# A nanobody against a Chloroflexota glutaredoxin domain

The surface covered by this nanobody was made of loops and neighbouring stretches of helix, mixing charged, polar and hydrophobic side chains. It belonged to a glutaredoxin domain-containing protein from Chloroflexota, and the sequence used may be just one domain of that protein. All structures and binding outcomes described here were computed, not measured.

Target sequence: MTEPASDIVMYTHPDCPFSAAAKMDYRRNKITYTEIDLGAQPDKIPELTALTDGERITPVIVENGQVTIGFKGQY

Starting nanobody: QLQLVESGGGLVQAGGSLRLSCTASGSADSLGWFRQGPGKEREFVAYIRISDGNTYYADSVKGRFTISRDNAKNTLYLQMNSLKSEDTAVYYCAAREKGFFSFNVWGKGTRVTVSS

In silico complex, binder last:
């Protein structure tokens, strides 16, 4: 039985080093999240820009309705 | 089209210092440095976000390298101190333009060789 899906969603891009850092940190700390890779799913870009006032910024982390722009302030 | 031109590379002995420059022909949201060592993949070194001046460094260079910018000259700098042989690489200036998720403009690179 796999663990249930987390309520944490992380929007990432494959060429973004800060997205990579966030994923590595979450994996190291065993934090489960759903990844939305905007390189693999470009149709999700409007979903991201709705969270960022139109800016193409990654990573963006949504947890319990709270939106965090960047990883440790980096984007 | 935004263009980036690096300069300042050369041969330096371990423990030495070198400053790289990058002149940009236009504006960007972020400017940064990457490097590619012999037989290695290109790796992130440092960046500066133009809107707020926020900087970020790869762990391998933190405390030894300093990124800075001269707004009037539209020039990015990388001050490299306490150089090691593993810093030998071609150093690339890079920019992230508005509307791009990642660095999308690249210079041709400047070679840095650190000898023991």
């Amino acid at each position: 039985m796999t663990e249930p899906a987390s309520d944490i969603v992380m929007y990432t891009h494959p060429d973004c080093p800060f997205s990579a850092a966030a994923k590595m940190d979450y994996r190291r700390n065993k934090i489960t999240y759903t990844e939305i890779d905007l390189g693999a799913q470009p149709d999700k870009i409007p979903e991201l820009t709705a969270l960022t006032d139109g800016e193409r910024i990654t990573p963006v982390i949504v947890e319990n309705g709270q939106v965090t722009i960047g990883f440790k302030g980096q984007y | 089209q935004l263009q980036l031109v690096e300069s300042g590379g050369g041969l330096v002995q371990a423990g030495g210092s070198l400053r790289l420059s990058c002149t940009a022909s236009g504006s960007a949201d972020s400017l940064g440095w990457f490097r590619q060592g012999p037989g290695k993949e290109r790796e992130f070194v440092a960046y500066i976000r133009i809107s707020d001046g926020n900087t970020y460094y790869a762990d391998s260079v933190k405390g030894r390298f300093t990124i800075s910018r001269d707004n009037a000259k539209n020039t990015l700098y990388l001050q490299m101190n306490s150089l090691k042989s593993e810093d030998t690489a071609v150093y690339y200036c890079a920019a992230r333009e508005k509307g791009f998720f990642s660095f999308n403009v690249w210079g041709k690179g400047t070679r840095v060789t650190v000898s023991s």

Residues were numbered sequentially along each chain, not by an antibody convention. Each candidate was made from the running best and compared with it. At first that was the 116-residue starting nanobody, which the model could not place on the target with confidence.

## Around the second and third binding loops

The binder bearing Tyr56 to Leu was predicted to engage the target less tightly than the running best. This mutation, at the edge of the second binding loop (CDR2), exchanged an aromatic ring for a smaller, branched side chain. Neither version had a reliable position on the target, so contacts could not explain the result.

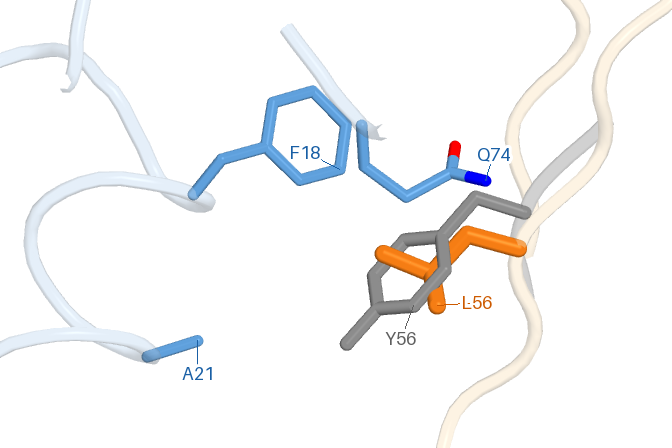
Binder Tyr56 to Leu, with the old side chain in gray, the new one in orange, and target Phe18, Ala21 and Gln74 in blue. Here and below, any dashes link polar atoms that lie close in one sampled model; the discussion ignores those that don't recur across predictions.

The form with Arg96 to His and Phe103 to Met, both in the third binding loop (CDR3), performed worse than the running best in the prediction. It gave up a firm positive charge and a phenyl ring together. With no trustworthy structure, neither mutation could be blamed, and the starting sequence stayed.

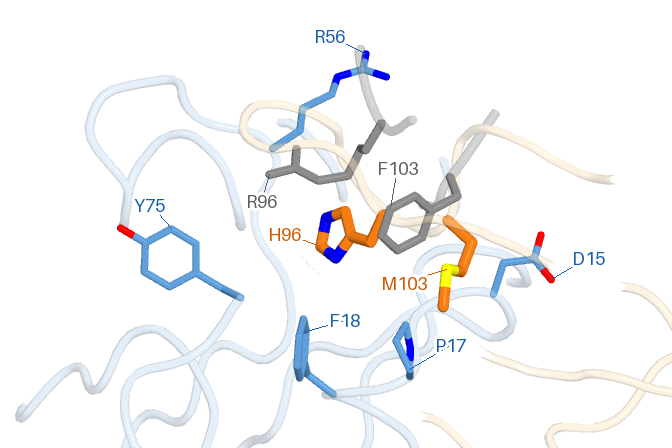
Binder Arg96 to His and Phe103 to Met, with target Asp15, Pro17, Phe18, Arg56 and Tyr75.

Per the model, Phe100 to His with Ser102 to Gly probably enhanced recognition of the target, and both CDR3 mutations were carried forward. The binder now had a credible placement, in which its His100 grazed target Arg56 and its Gly102 lay lightly against target Asp15 and Cys16. Such faint contacts explained little. Glycine may have let the loop bend or approach more closely, but its effect was not separated from that of the histidine.

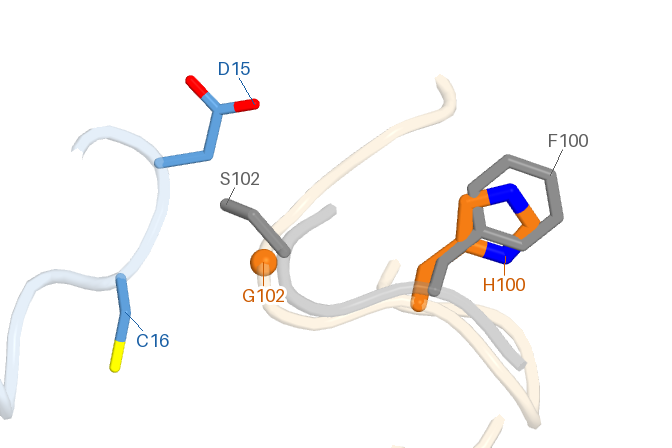
Binder Phe100 to His and Ser102 to Gly, with target Asp15 and Cys16.

Predicted affinity after Asn54 to Gln and Phe101 to Met stood below that of the running best. In CDR2, binder Asn54 had formed a hydrogen bond with target Gln74. In CDR3, Phe101 had nestled in a pocket lined by target His13, Leu38, Ile45, Leu48, Arg56, Ile57 and Thr58. The candidate's placement became uncertain, perhaps because the longer glutamine misaligned the bond, or because flexible methionine filled the pocket less well than a flat ring.

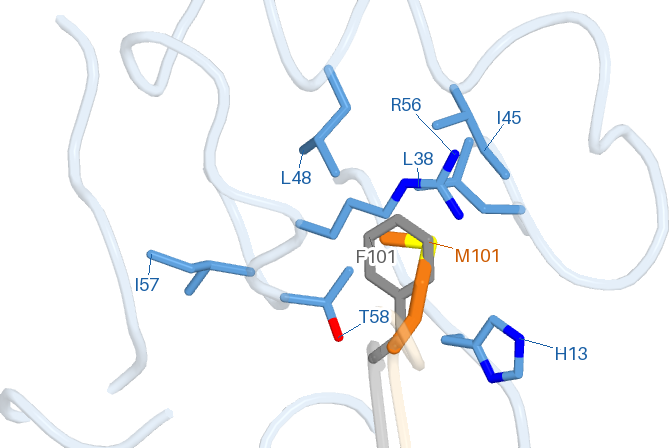
Binder Phe101 to Met, with target His13, Leu38, Ile45, Leu48, Arg56, Ile57 and Thr58.

Should Arg49 to Met and Tyr56 to Met be adopted, the model indicated, the target would be held more weakly. On this CDR2 side, binder Arg49 had hydrogen-bonded to the backbone of target Gly73 and rested against target Tyr75, while binder Tyr56 lay against target Phe18 and Gln74. Methionine offers neither arginine's hydrogen-bond donors nor tyrosine's broad face. Either loss could have mattered, and the candidate gave no dependable complex to inspect.

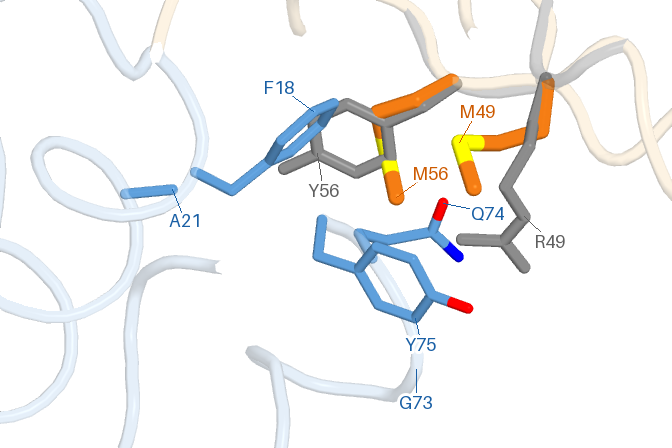
Binder Arg49 to Met and Tyr56 to Met, laid onto the earlier design's pose, with target Phe18, Ala21, Gly73, Gln74 and Tyr75.

## The edges near target Arg56 and Pro17

When Arg96 to Tyr was introduced, the prediction was much looser binding. Binder Arg96 had only brushed target Arg56, yet with tyrosine the model no longer settled on a binding position. Losing so slight a contact did not account for so large a drop. Possibly the bulky, rigid side chain fitted poorly at the base of CDR3.

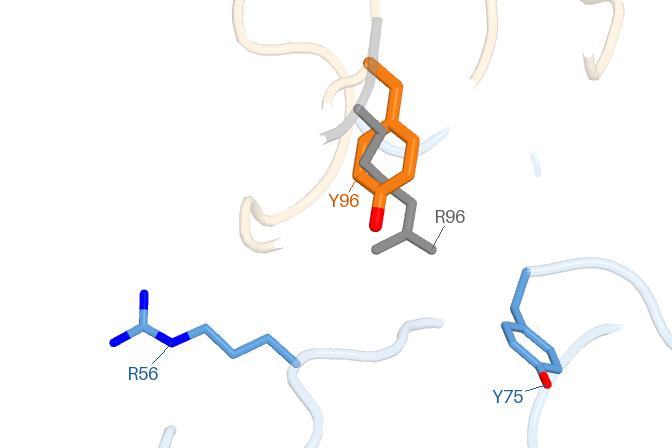
Binder Arg96 to Tyr, with target Arg56 and Tyr75.

The binder bearing Ser30 to Val and His100 to Tyr was expected to engage the target less tightly than the running best. Its Ser30, in the first binding loop (CDR1), had made glancing contact with target Tyr75, as its His100 had with target Arg56. Both mutations added bulk and the placement became unreliable, but these marginal contacts offered no clear cause.

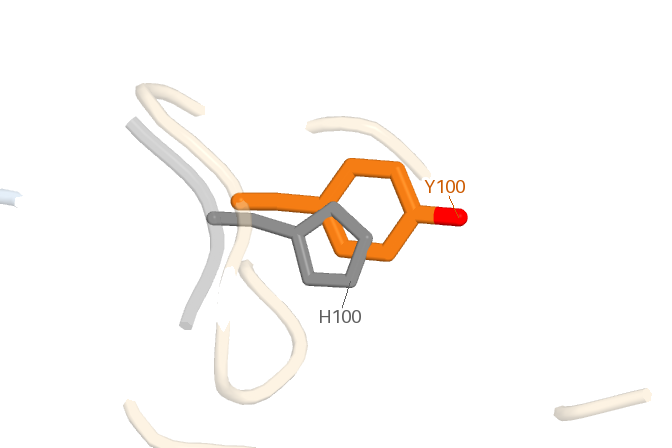
Binder His100 to Tyr, with no target residue close enough to be drawn.

The form with Arg96 to His and Phe103 to Tyr was computed to perform better against the target, and it became the running best. Binder His96 still only skimmed target Arg56, although a mostly neutral histidine may have been more comfortable than arginine beside that positive charge. Binder Tyr103 kept the old ring's packing against target Pro17 and gained a backbone-to-backbone hydrogen bond with target Asp15. That bond did not involve the new hydroxyl, which suggested a small shift in how the loop sat.

His96 had earlier fared worse alongside Met103, but in a different background, so the credit here belonged to the pair.

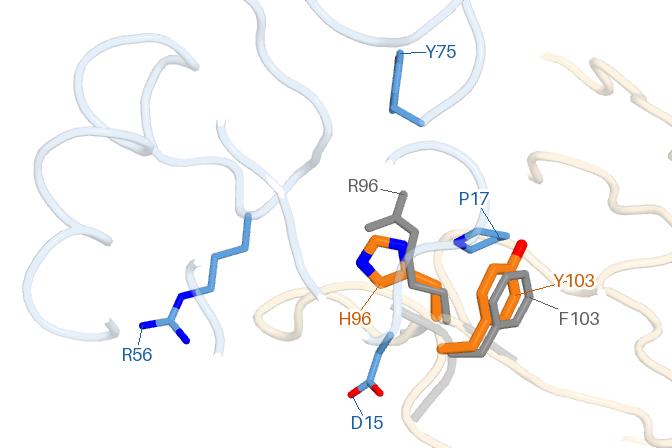
Binder Arg96 to His and Phe103 to Tyr, with target Asp15, Pro17, Arg56 and Tyr75.

According to the model, Phe101 to Met with Tyr103 to Arg probably impaired recognition of the target severely. The binder lost the ring that had occupied the pocket around target Leu38, Ile45 and Leu48, along with the ring that had covered target Pro17, and no convincing complex remained. Aromatic faces pack well against both aliphatic side chains and proline, so either removal could have been costly.

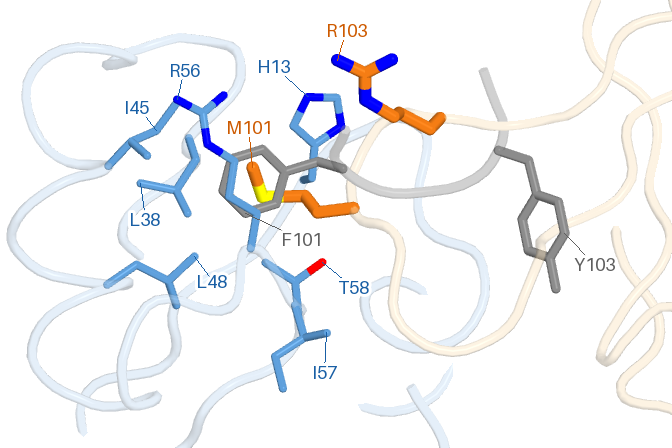
Binder Phe101 to Met and Tyr103 to Arg, with target His13, Leu38, Ile45, Leu48, Arg56, Ile57 and Thr58.

## The target loop from Glu55 to Ile57

Modelled affinity after Asp29 to Tyr stood far above that of the running best, and this CDR1 mutation was carried forward. Binder Asp29 had held a negative charge close to the likewise negative target Glu55. Tyrosine removed that pairing, hydrogen-bonded to target Glu55 and to the backbone of target Arg56, and packed against target Glu55 and Ile57.

Elsewhere, binder His96 gained packing against target Ile57, while binder Lys98 lost its salt bridge to target Glu55. Replacing a likely repulsion with a snug, hydrogen-bonded ring apparently outweighed that loss.

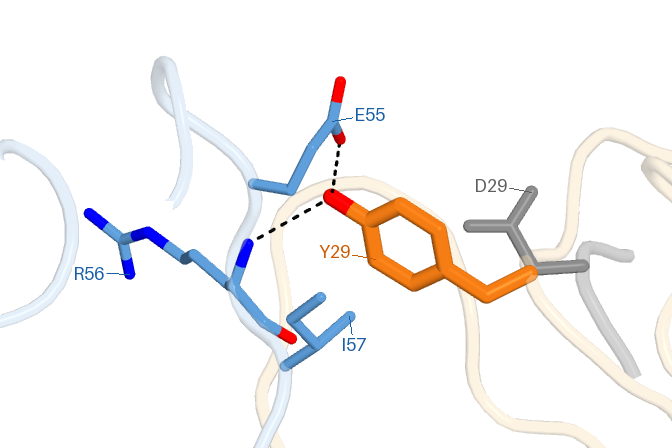
Binder Asp29 to Tyr, with target Glu55, Arg56 and Ile57.

Were Gly99 to Tyr adopted, the target would be held about equally tightly, by the model's estimate. Binder Gly99 had just reached target Arg56, and the much larger tyrosine only grazed target Glu55 and Arg56. This CDR3 position seemed to have room for a ring but little for it to rest on. The running best kept its glycine.

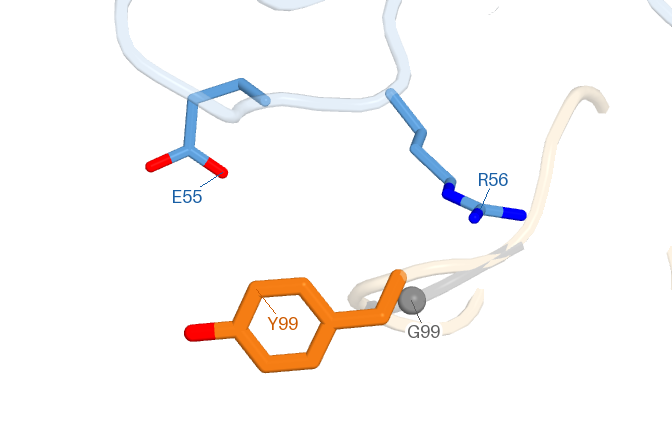
Binder Gly99 to Tyr, with target Glu55 and Arg56.

Introducing Tyr29 to Phe gave looser predicted binding. The binder's ring still lay against target Glu55 and Ile57, but the hydrogen bonds to target Glu55 and the Arg56 backbone were gone. Because these side chains differ only by a hydroxyl, this was a clean comparison. It suggested that polar bonding contributed beyond packing and charge removal, and Tyr29 was retained.

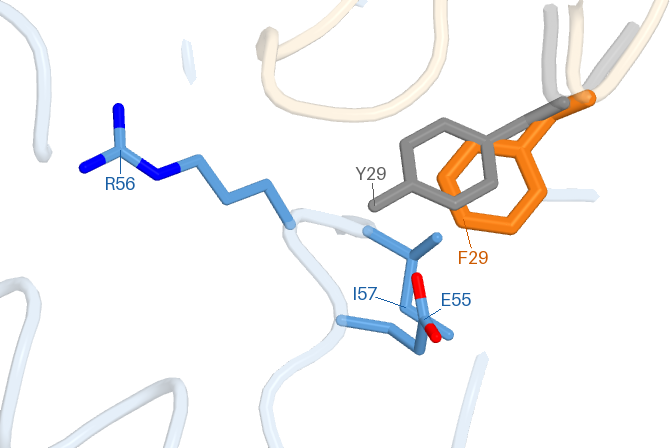
Binder Tyr29 to Phe, with target Glu55, Arg56 and Ile57.

## The pocket at target Ile45 and the surrounding surface

The binder bearing Phe101 to His was predicted to engage the target far less tightly than the running best. Histidine kept contact with target His13, Ile45 and Arg56 but no longer packed against Leu38, Leu48 or Thr58. This candidate changed position 101 alone, so the cost could be assigned there. The smaller, more polar ring probably left hydrophobic surface uncovered and was harder to withdraw from water.

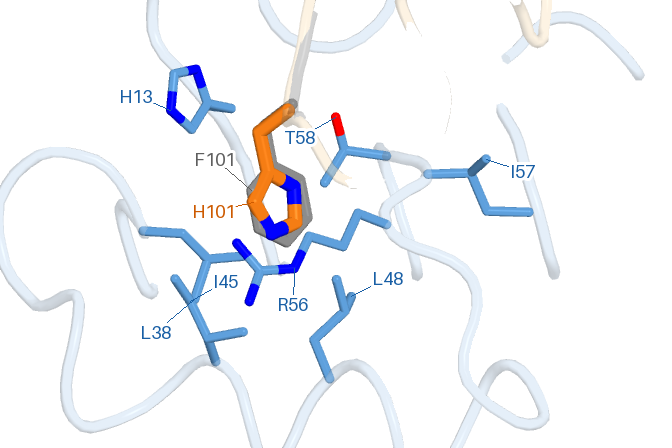
Binder Phe101 to His, with target His13, Leu38, Ile45, Leu48, Arg56, Ile57 and Thr58.

The form with Phe101 to Trp and Gly102 to Ala performed far worse than the running best in the calculation. It could not be positioned with any certainty. Tryptophan may have been too large for the pocket that binder Phe101 had filled. Alternatively, alanine may have crowded target Asp15 and Cys16, or resisted a backbone shape open to glycine.

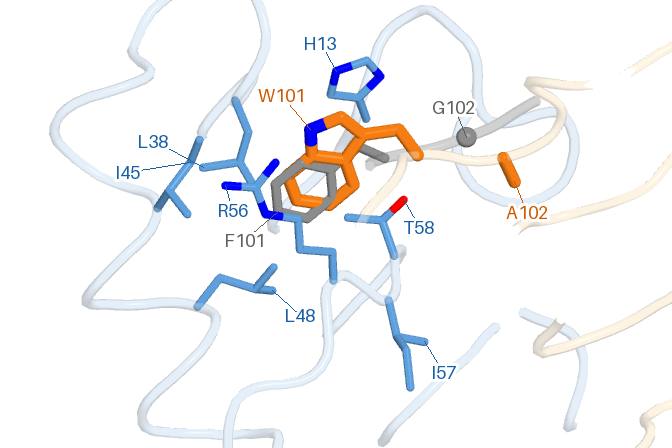
Binder Phe101 to Trp and Gly102 to Ala, with target His13, Leu38, Ile45, Leu48, Arg56, Ile57 and Thr58.

Per the model, Ser30 to Asp with Phe101 to Tyr probably impaired recognition greatly, and the binding arrangement was left unresolved. Binder Ser30 had no consistent target contact by this stage, so suspicion fell on pushing a hydroxyl into the largely hydrophobic pocket. Still, the new negative charge next to binder Tyr29 could also have done harm.

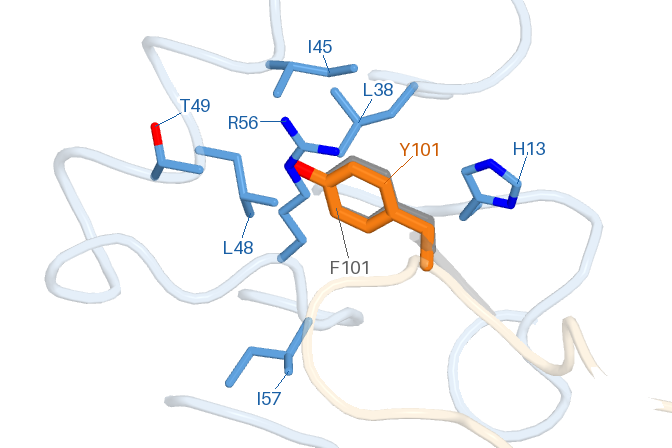
Binder Phe101 to Tyr, with target His13, Leu38, Ile45, Leu48, Thr49, Arg56 and Ile57.

Computed affinity after Tyr56 to Ala and Tyr103 to Asp stood far below that of the running best. Alanine removed the binder ring that had met target Phe18 and Gln74. Aspartate removed the ring on target Pro17 and put an acid at a position whose backbone had bonded to target Asp15. Lost packing and charge repulsion were both plausible causes, but there was no reliable structure in which to check them.

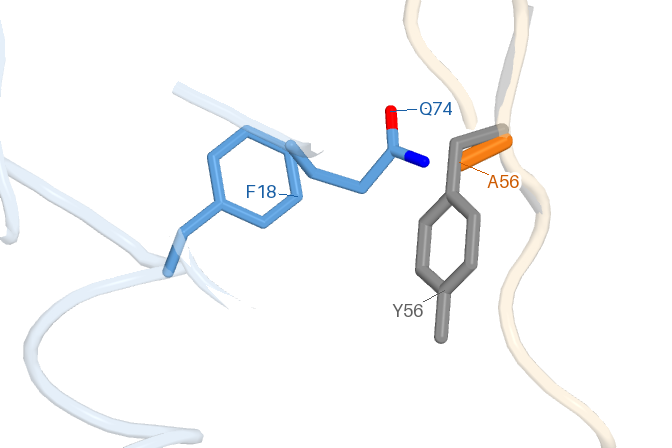
Binder Tyr56 to Ala, laid onto the earlier design's pose, with target Phe18 and Gln74.

Should His96 to Asp be adopted, the target was expected to be held much more weakly. In the running best, binder His96 by now hydrogen-bonded to the backbone of target Arg56 and leaned on target Ile57. With aspartate, the model lost confidence in the complex. An acid might look attractive near an arginine, but the existing bond was to the backbone, and a short, charged side chain probably reproduced neither that bond nor the packing.

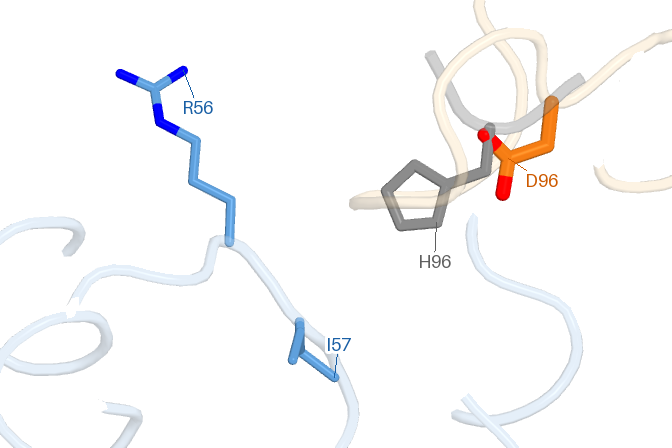
Binder His96 to Asp, with target Arg56 and Ile57.

## The whole interface

The best design overall carried Asp29 to Tyr, Arg96 to His, Phe100 to His, Ser102 to Gly and Phe103 to Tyr. It was predicted to bind far better than the starting nanobody, and its interface was modelled with confidence.

Final nanobody: QLQLVESGGGLVQAGGSLRLSCTASGSAYSLGWFRQGPGKEREFVAYIRISDGNTYYADSVKGRFTISRDNAKNTLYLQMNSLKSEDTAVYYCAAHEKGHFGYNVWGKGTRVTVSS

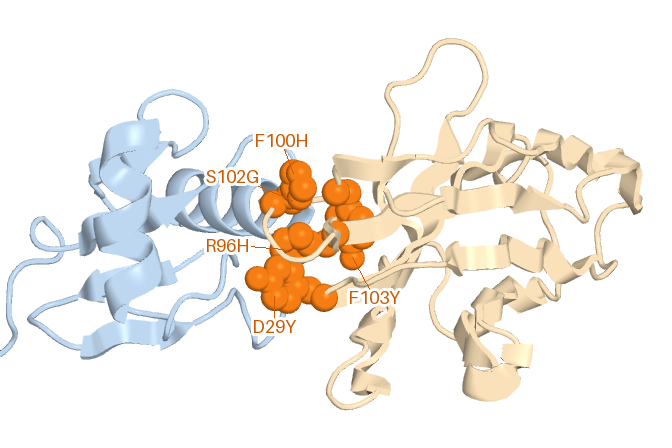
The final complex, with the target in pale blue, the binder in pale orange, and side chains that differ from the start as orange spheres.

The predictions most clearly favored two aromatic anchors on the binder. Position 101 was best served by phenylalanine, a nonpolar ring in the pocket around target Leu38, Ile45 and Leu48. Position 29 was best served by tyrosine, which both packed and hydrogen-bonded along target Glu55 to Ile57. Beside that same loop, histidine suited binder position 96. Tyr103 against target Pro17, His100 and a small Gly102 were also favored, though only as members of paired mutations.

Unchanged binder residues completed the interface. The framework rings Phe34 and Phe44 met target Pro17, while Phe44, Tyr47 and Tyr56 covered target Phe18. Binder Tyr47 and Asn54 hydrogen-bonded to target Gln74, and binder Arg49 engaged target Gly73 and Tyr75. Positions 34, 44 and 47 were never varied, so their importance rested on the modelled structure alone.

The predictions argued against an acid at binder position 29 or 96, tyrosine at 96 and histidine at 101. With less certainty about the individual cause, they also disfavored methionine, tryptophan or tyrosine at 101 and the removal of the rings at 56 and 103. Overall, they favored rings sized to the target's hydrophobic patches, with polar groups placed where a hydrogen-bond partner lay within reach.